# Nanobody substitutions against a Bacteroidota helix-turn-helix domain protein

Target sequence: MERIENNSDYYIALSKIESFIARGFDNLSVKETKELETLSLLVEQFETDKYPMPMQASITDVLQNIMHEKKMNKSQLSAFLEIPNSTLSSILNGKKKINMGIAKKLHSKLHIDGNLILETV

Starting nanobody sequence: QVQLVESGGGLVQAGGSLRLSCAASGFTAGIRFVAWFRRAPGKEREFVAAINWYTGTTFYADSVKGRFTISRDHAKNTVSLQMNSLRPEDTAVYYCAALTPSRSGDSGSEPDIYWGQGTRVTVSA

Here is the predicted structure of the unmutated complex.
Amino acid sequence: MERIENNSDYYIALSKIESFIARGFDNLSVKETKELETLSLLVEQFETDKYPMPMQASITDVLQNIMHEKKMNKSQLSAFLEIPNSTLSSILNGKKKINMGIAKKLHSKLHIDGNLILETV
Amino acid sequence: QVQLVESGGGLVQAGGSLRLSCAASGFTAGIRFVAWFRRAPGKEREFVAAINWYTGTTFYADSVKGRFTISRDHAKNTVSLQMNSLRPEDTAVYYCAALTPSRSGDSGSEPDIYWGQGTRVTVSA
């Protein structure tokens, strides 16, 4: 496979990657290991172009860094953002998508990059 | 050179949870995949889960889907395996492995595969 042009190509590539990994890295030939490397790079490019990296992990890192630097716990941060503590916890765990109201608060109160926020809504 | 150290194994009751950790050190920039394998006594090693080091794309054996979650910690160069709803058949020594691909254009190069020493997980009935 030279390119991934659609979702069908993508899922075929993922299936091949899974089969190589499941066999065990040390049971692959040099040719098969090179094919695994090539498929992983193609998948990475397609995911970057069509399915951006989950921004909640990046948002989580930013929020955790803010709590550390400002010496806030989750309750203090949720109060500062004017959202329920349970909502903040769910966002930090990746269980809840950020709605537009929360997105505006993250941008305005914490100055989080708008592009990062928009990719999580 | 990459060194891998597993931790977090132990004894747990069926239905319980454990979190395994695989700490990577040395030249970690070259890692493409980190995977967990396990070996029960008298059985062959079997694949458990894998993660792409850069993208976070995950892969799971059918026997653990929905129960185990693999994740990475950017700050600590670690990969974790959260094991929930553990069963006695999950009893094994768990090993992490890292694949570092050969560089493009280096003909005759073999990829480097690094293994940890393993951490024991025992699930009692």

The site on this helix-turn-helix domain protein spanned two helical stretches and the loop between them. It combined hydrophobic target residues, including Ile17, Ile21, Phe25 and Leu36, with acidic ones such as Glu37, Glu44 and Glu47.

All structures and binding outcomes here were computed, not measured. Each nanobody mutant was compared with the working design, the best up to that point. Numbering is sequential along each chain and follows no antibody scheme.

## 1. Serine in place of Ile113

The starting nanobody had no reliable pose, so the partners of Ile113 in CDR3 were unknown. In a word, the prediction for serine was better.

Ser113 rested against target Phe25, where a small side chain may have fitted more easily. This mutant became the working design.

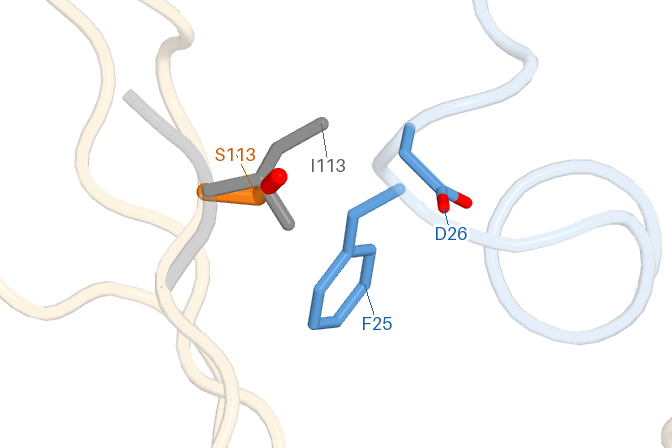
Serine (orange) in place of Ile113 (gray, overlaid on the new pose), with target Phe25 and Asp26 (blue). The close-ups each come from a single predicted structure, whose polar contacts are dashed; the text goes by what most predictions agree on, which may be fewer bonds.

## 2. Isoleucine in place of Leu99

Leu99 in CDR3 lay against target Phe25 and Leu36. After the substitution, predicted affinity was about level with the working design.

Ile99 kept only Phe25. Binder Arg32 gained a salt bridge to target Glu37, while binder Ala29 left target Asn65. These changes may have balanced out, and leucine stayed.

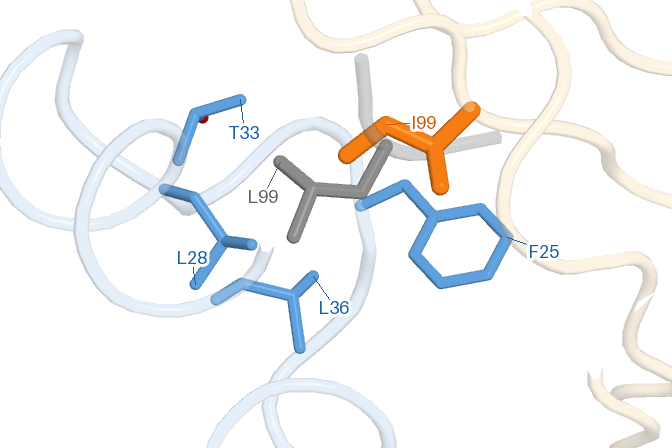
Isoleucine in place of Leu99, with target Phe25, Leu28, Thr33 and Leu36.

## 3. Tyrosine in place of Phe59

Phe59 in CDR2 touched target Leu14, Ile17, Glu18 and Ile21. With tyrosine there, modelled affinity decreased.

The mutant could not be placed reliably, perhaps because a hydroxyl was costly to bury against this largely nonpolar patch. Phenylalanine was kept.

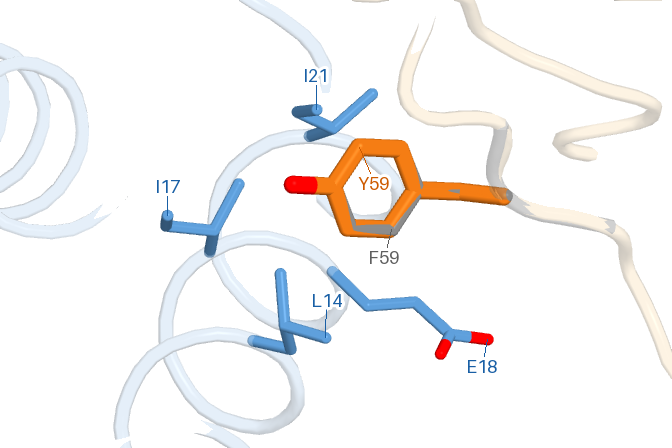
Tyrosine in place of Phe59, overlaid on the earlier pose, with target Leu14, Ile17, Glu18 and Ile21.

## 4. Arginine in place of Tyr54

Tyr54 in CDR2 only grazed target Met55 and Asp61. The computed verdict on arginine, in short, was better.

Arg54 formed a salt bridge with target Glu44. That charge pairing probably outweighed two losses: binder Ala29's contact with target Asn65, and binder Thr55's hydrogen bond to target Glu47. Arg54 was carried forward.

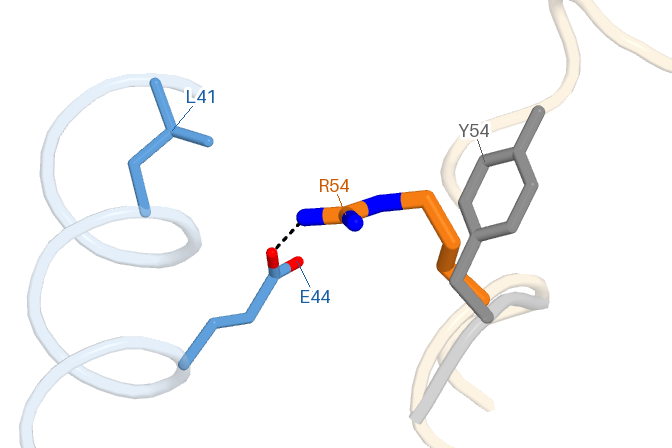
Arginine in place of Tyr54 (overlaid), with target Leu41 and Glu44.

## 5. Glutamate in place of Ala35

Ala35 in CDR1 sat against target Phe25. After this change, the binder showed a large loss in predicted affinity.

No dependable pose emerged. A longer, charged side chain presumably found neither room nor a counter-charge beside the aromatic ring. Alanine remained.

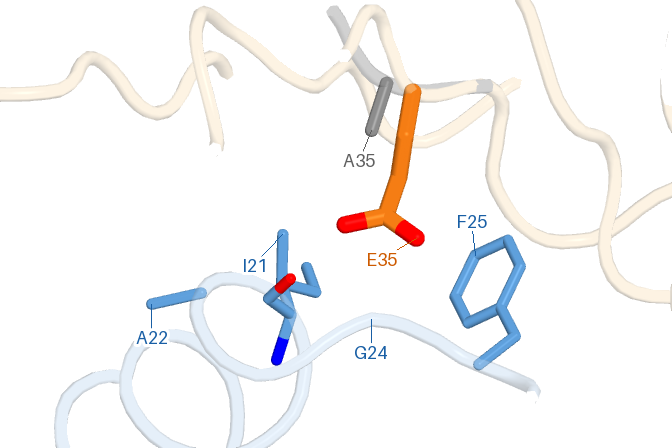
Glutamate in place of Ala35, with target Ile21, Ala22, Gly24 and Phe25.

## 6. Tyrosine in place of Pro111

Pro111 in CDR3 contacted target Thr33. With tyrosine, expected affinity roughly matched the working design.

The pose shifted, and Tyr111 reached target Glu37 as well as Thr33, while binder Pro101 lost Glu37. One contact seemed simply to replace another. Proline was retained.

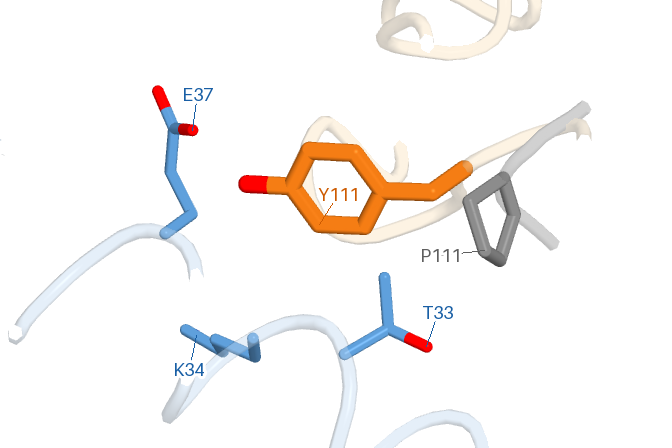
Tyrosine in place of Pro111, with target Thr33, Lys34 and Glu37.

## 7. Leucine in place of Asn52

Asn52 in CDR2 hydrogen-bonded to target Glu44. Put briefly, the prediction for leucine was far better.

Leu52 leaned on Glu44 in a shifted pose. Binder Arg32 gained a hydrogen bond to target Ser40, binder Phe37 met target Ile21, and binder Arg54 added packing against Glu44. Binder Phe59 and Pro101 lost target Ile21 and Glu37, respectively. Leucine may have suited the carbon stem of Glu44 and let its neighbours settle more favorably. It joined the working design.

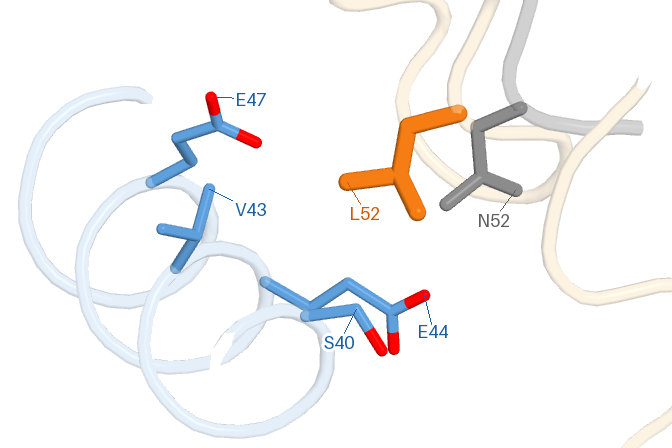
Leucine in place of Asn52, with target Ser40, Val43, Glu44 and Glu47.

## 8. Glycine in place of Arg32

Arg32 in CDR1 lay along target Glu37 and Leu41, with a hydrogen bond to Ser40 and a salt bridge to Glu44. After the swap, the binder lost predicted affinity.

Gly32 made no consistent target contact, so losing the long, positive side chain was the likely cause. Arginine stayed.

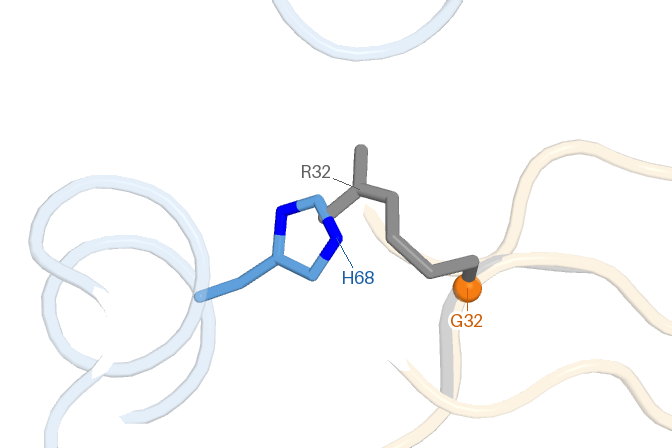
Glycine in place of Arg32 (overlaid), with target His68.

## 9. Histidine in place of Arg32

This substitution replaced the same arginine, which engaged target Glu37, Ser40, Leu41 and Glu44. Computed affinity decreased sharply relative to the working design.

His32 kept only Glu37, probably being too short and too weakly charged to do more. Binder Glu110 traded target Val30 for a salt bridge with target Lys34, and binder Phe59 replaced binder Phe37 on target Ile21. The contacts did not explain why histidine fared worse than glycine. Arginine was kept.

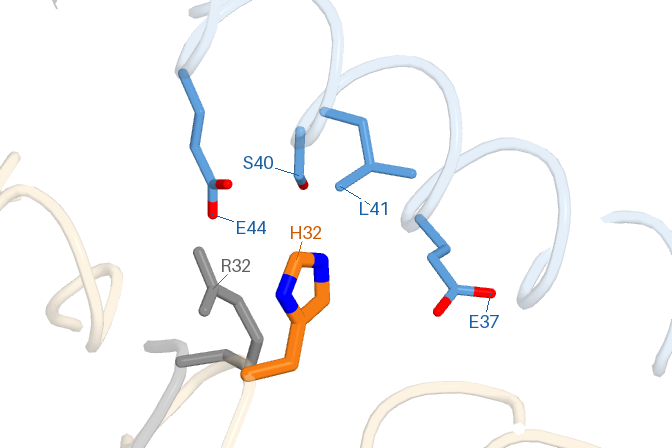
Histidine in place of Arg32, with target Glu37, Ser40, Leu41 and Glu44.

## 10. Phenylalanine in place of Leu52

Leu52 touched only target Glu44. In a word, the modelled result for phenylalanine was worse.

Phe52 also reached target Ile17, Ser40 and Val43, and binder Phe59 regained target Ile21, but binder Arg32 came off target Glu37. Despite its wider reach, the ring may have crowded that arginine. Leucine remained.

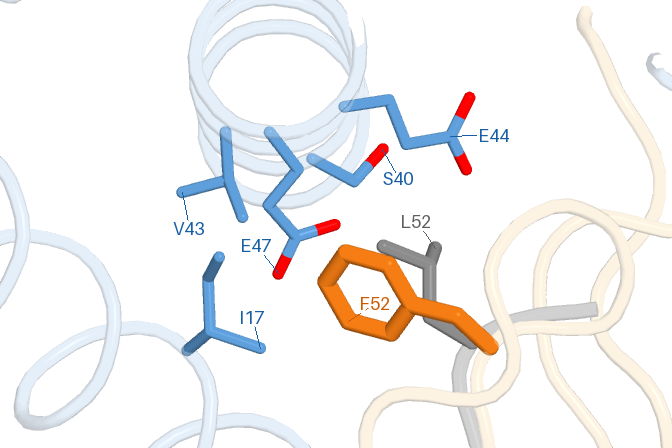
Phenylalanine in place of Leu52, with target Ile17, Ser40, Val43 and Glu44.

## 11. Isoleucine in place of Ser113

Ser113 rested on target Phe25. After this reversion to the starting residue, the binder showed a loss in expected affinity.

Ile113 also touched Phe25, while binder Phe37 moved from target Ile21 to Phe25. The branched side chain perhaps disturbed packing around that ring, consistent with the first mutant. Serine was retained.

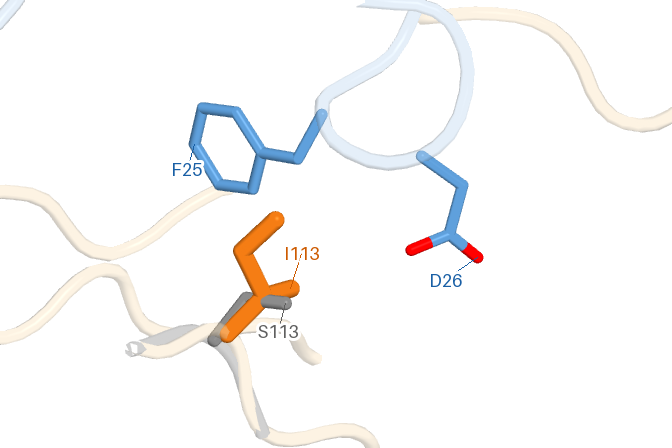
Isoleucine in place of Ser113 (overlaid), with target Phe25 and Asp26.

## 12. Glutamate in place of Leu52

Leu52 presented a nonpolar surface to target Glu44. With glutamate there, predicted affinity fell far below the working design.

Glu52 sat close to target Glu44 and Glu47, making charge repulsion the likely reason. Binder Arg32 also lost target Glu37 and its hydrogen bond to Ser40, although binder Phe59 picked up target Ile21. The substitution was dropped.

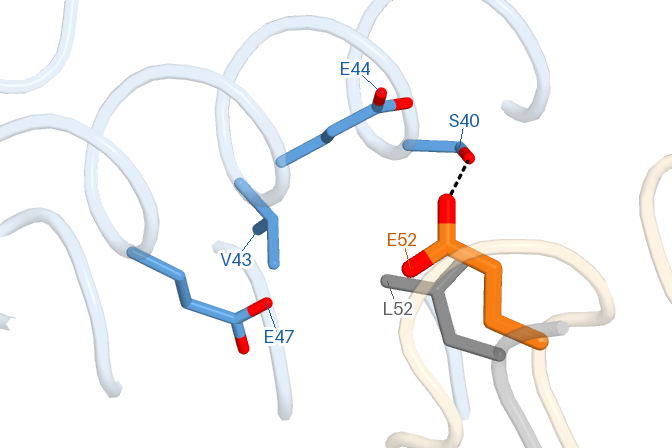
Glutamate in place of Leu52, with target Ser40, Val43, Glu44 and Glu47.

## 13. Valine in place of Ala98

Ala98 in CDR3 just brushed target Phe25. Summed up, the prediction for valine was neutral.

Val98 made equally marginal contact, suggesting that this side chain contributed little to the interface. Alanine stayed.

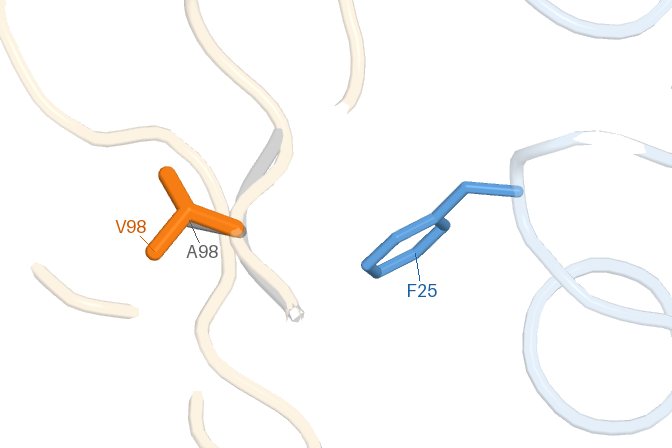
Valine in place of Ala98 (overlaid), with target Phe25.

## 14. Leucine in place of Pro111

By this stage Pro111 touched both target Thr33 and Glu37. After the change to leucine, the binder lost modelled affinity.

Leu111 contacted target Leu36 and Glu37. Binder Leu99 lost Leu36, binder Ser102 lost its backbone hydrogen bond to Glu37, and binder Phe37 exchanged target Ile21 for Phe25. Leucine apparently unsettled CDR3, as tyrosine had not in an earlier working design. Binder Arg32 gained a salt bridge to Glu37 and packing on target Ser40, seemingly too little to compensate. Proline was kept.

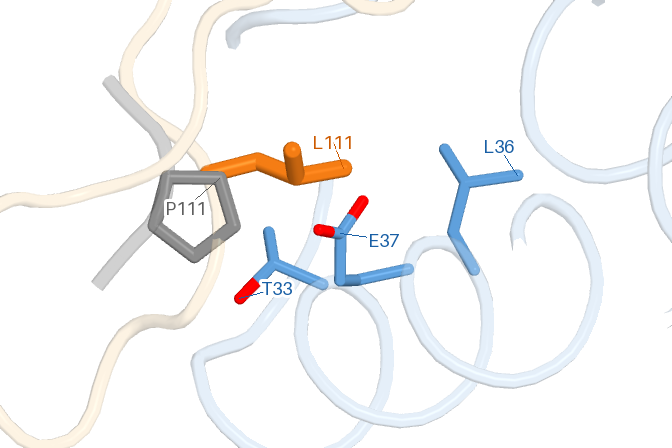
Leucine in place of Pro111 (overlaid), with target Thr33, Leu36 and Glu37.

## 15. Glycine in place of Phe33

Phe33 in CDR1 nestled among target Ile17, Ile21, Phe25, Leu36 and Ser40. With glycine, computed affinity decreased greatly.

The mutant had no trustworthy pose. Removing the ring probably emptied the hydrophobic centre of the interface, where it had spanned both helices. Phenylalanine remained.

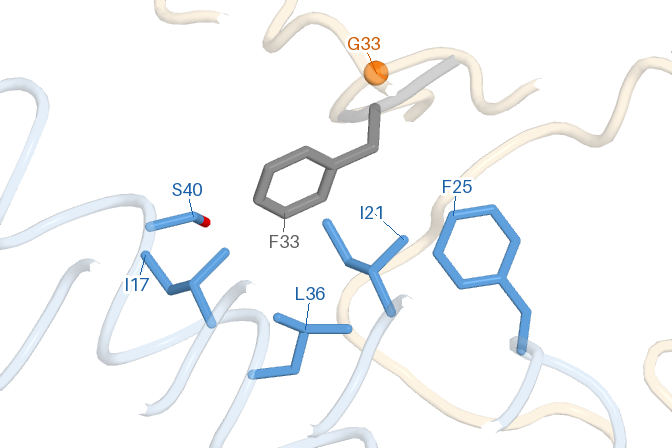
Glycine in place of Phe33, overlaid on the earlier pose, with target Ile17, Ile21, Phe25, Leu36 and Ser40.

## 16. Tyrosine in place of Leu52

Leu52 lay against target Glu44. The predicted outcome for tyrosine, in short, was far worse.

Tyr52 touched target Ser40 and Glu44 and hydrogen-bonded to the latter. These contacts did not account for the loss, though bulk and a polar tip may both have been costly. Leucine was retained.

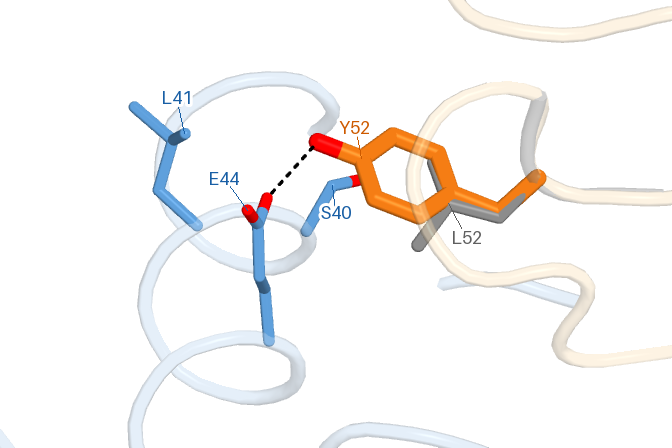
Tyrosine in place of Leu52 (overlaid), with target Ser40, Leu41 and Glu44.

## 17. Tyrosine in place of Thr57

Thr57 in CDR2 hydrogen-bonded to target Glu47. After the substitution, the binder showed lower predicted affinity than the working design.

Tyr57 rested on target Leu14 and Glu47 without that bond. Binder Thr55 and Phe59 added packing on target Glu47 and Ile21, respectively, but the hydrogen bond was plausibly worth more. Threonine stayed.

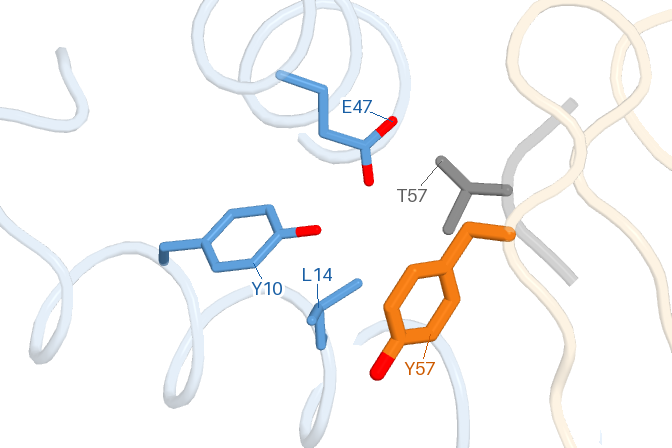
Tyrosine in place of Thr57, with target Tyr10, Leu14 and Glu47.

## What the predictions favored

The best design carried leucine in place of Asn52, arginine in place of Tyr54 and serine in place of Ile113. It ranked far above the start, with a confidently predicted interface.

Best nanobody sequence: QVQLVESGGGLVQAGGSLRLSCAASGFTAGIRFVAWFRRAPGKEREFVAAILWRTGTTFYADSVKGRFTISRDHAKNTVSLQMNSLRPEDTAVYYCAALTPSRSGDSGSEPDSYWGQGTRVTVSA

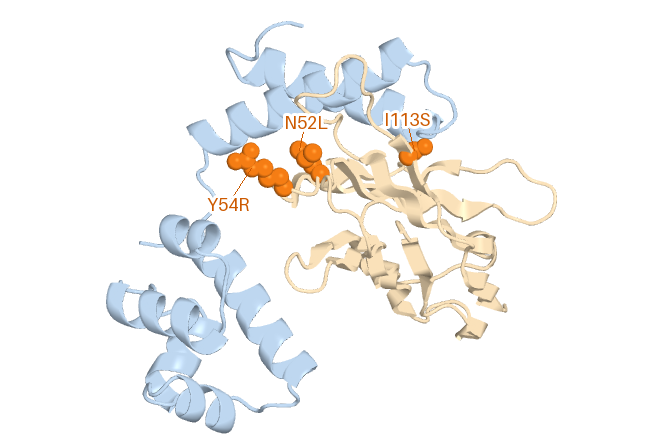
The whole final complex, with the target pale blue, the binder pale orange and the side chains differing from the start as orange spheres.

Against the target's hydrophobic patch, the predictions favored phenylalanine at binder positions 33 and 59, with small side chains at 35 and 113 beside target Phe25. Binder position 99 accepted leucine or isoleucine, and 98 accepted alanine or valine.

Along the acidic helix, they favored arginine at binder positions 32 and 54 to pair with target Glu44, a medium-sized nonpolar leucine at 52, and threonine at 57 to hydrogen-bond with target Glu47. The binder's framework also made contacts through Phe37, Arg45, Phe47 and Trp115, although these were never varied.

On the binder, the predictions disfavored glutamate at 35 or 52, asparagine or aromatic rings at 52, tyrosine at 57 or 59, leucine at 111, isoleucine at 113, and shortening Arg32 or Phe33. Matching size and charge appeared to matter more than touching additional target residues.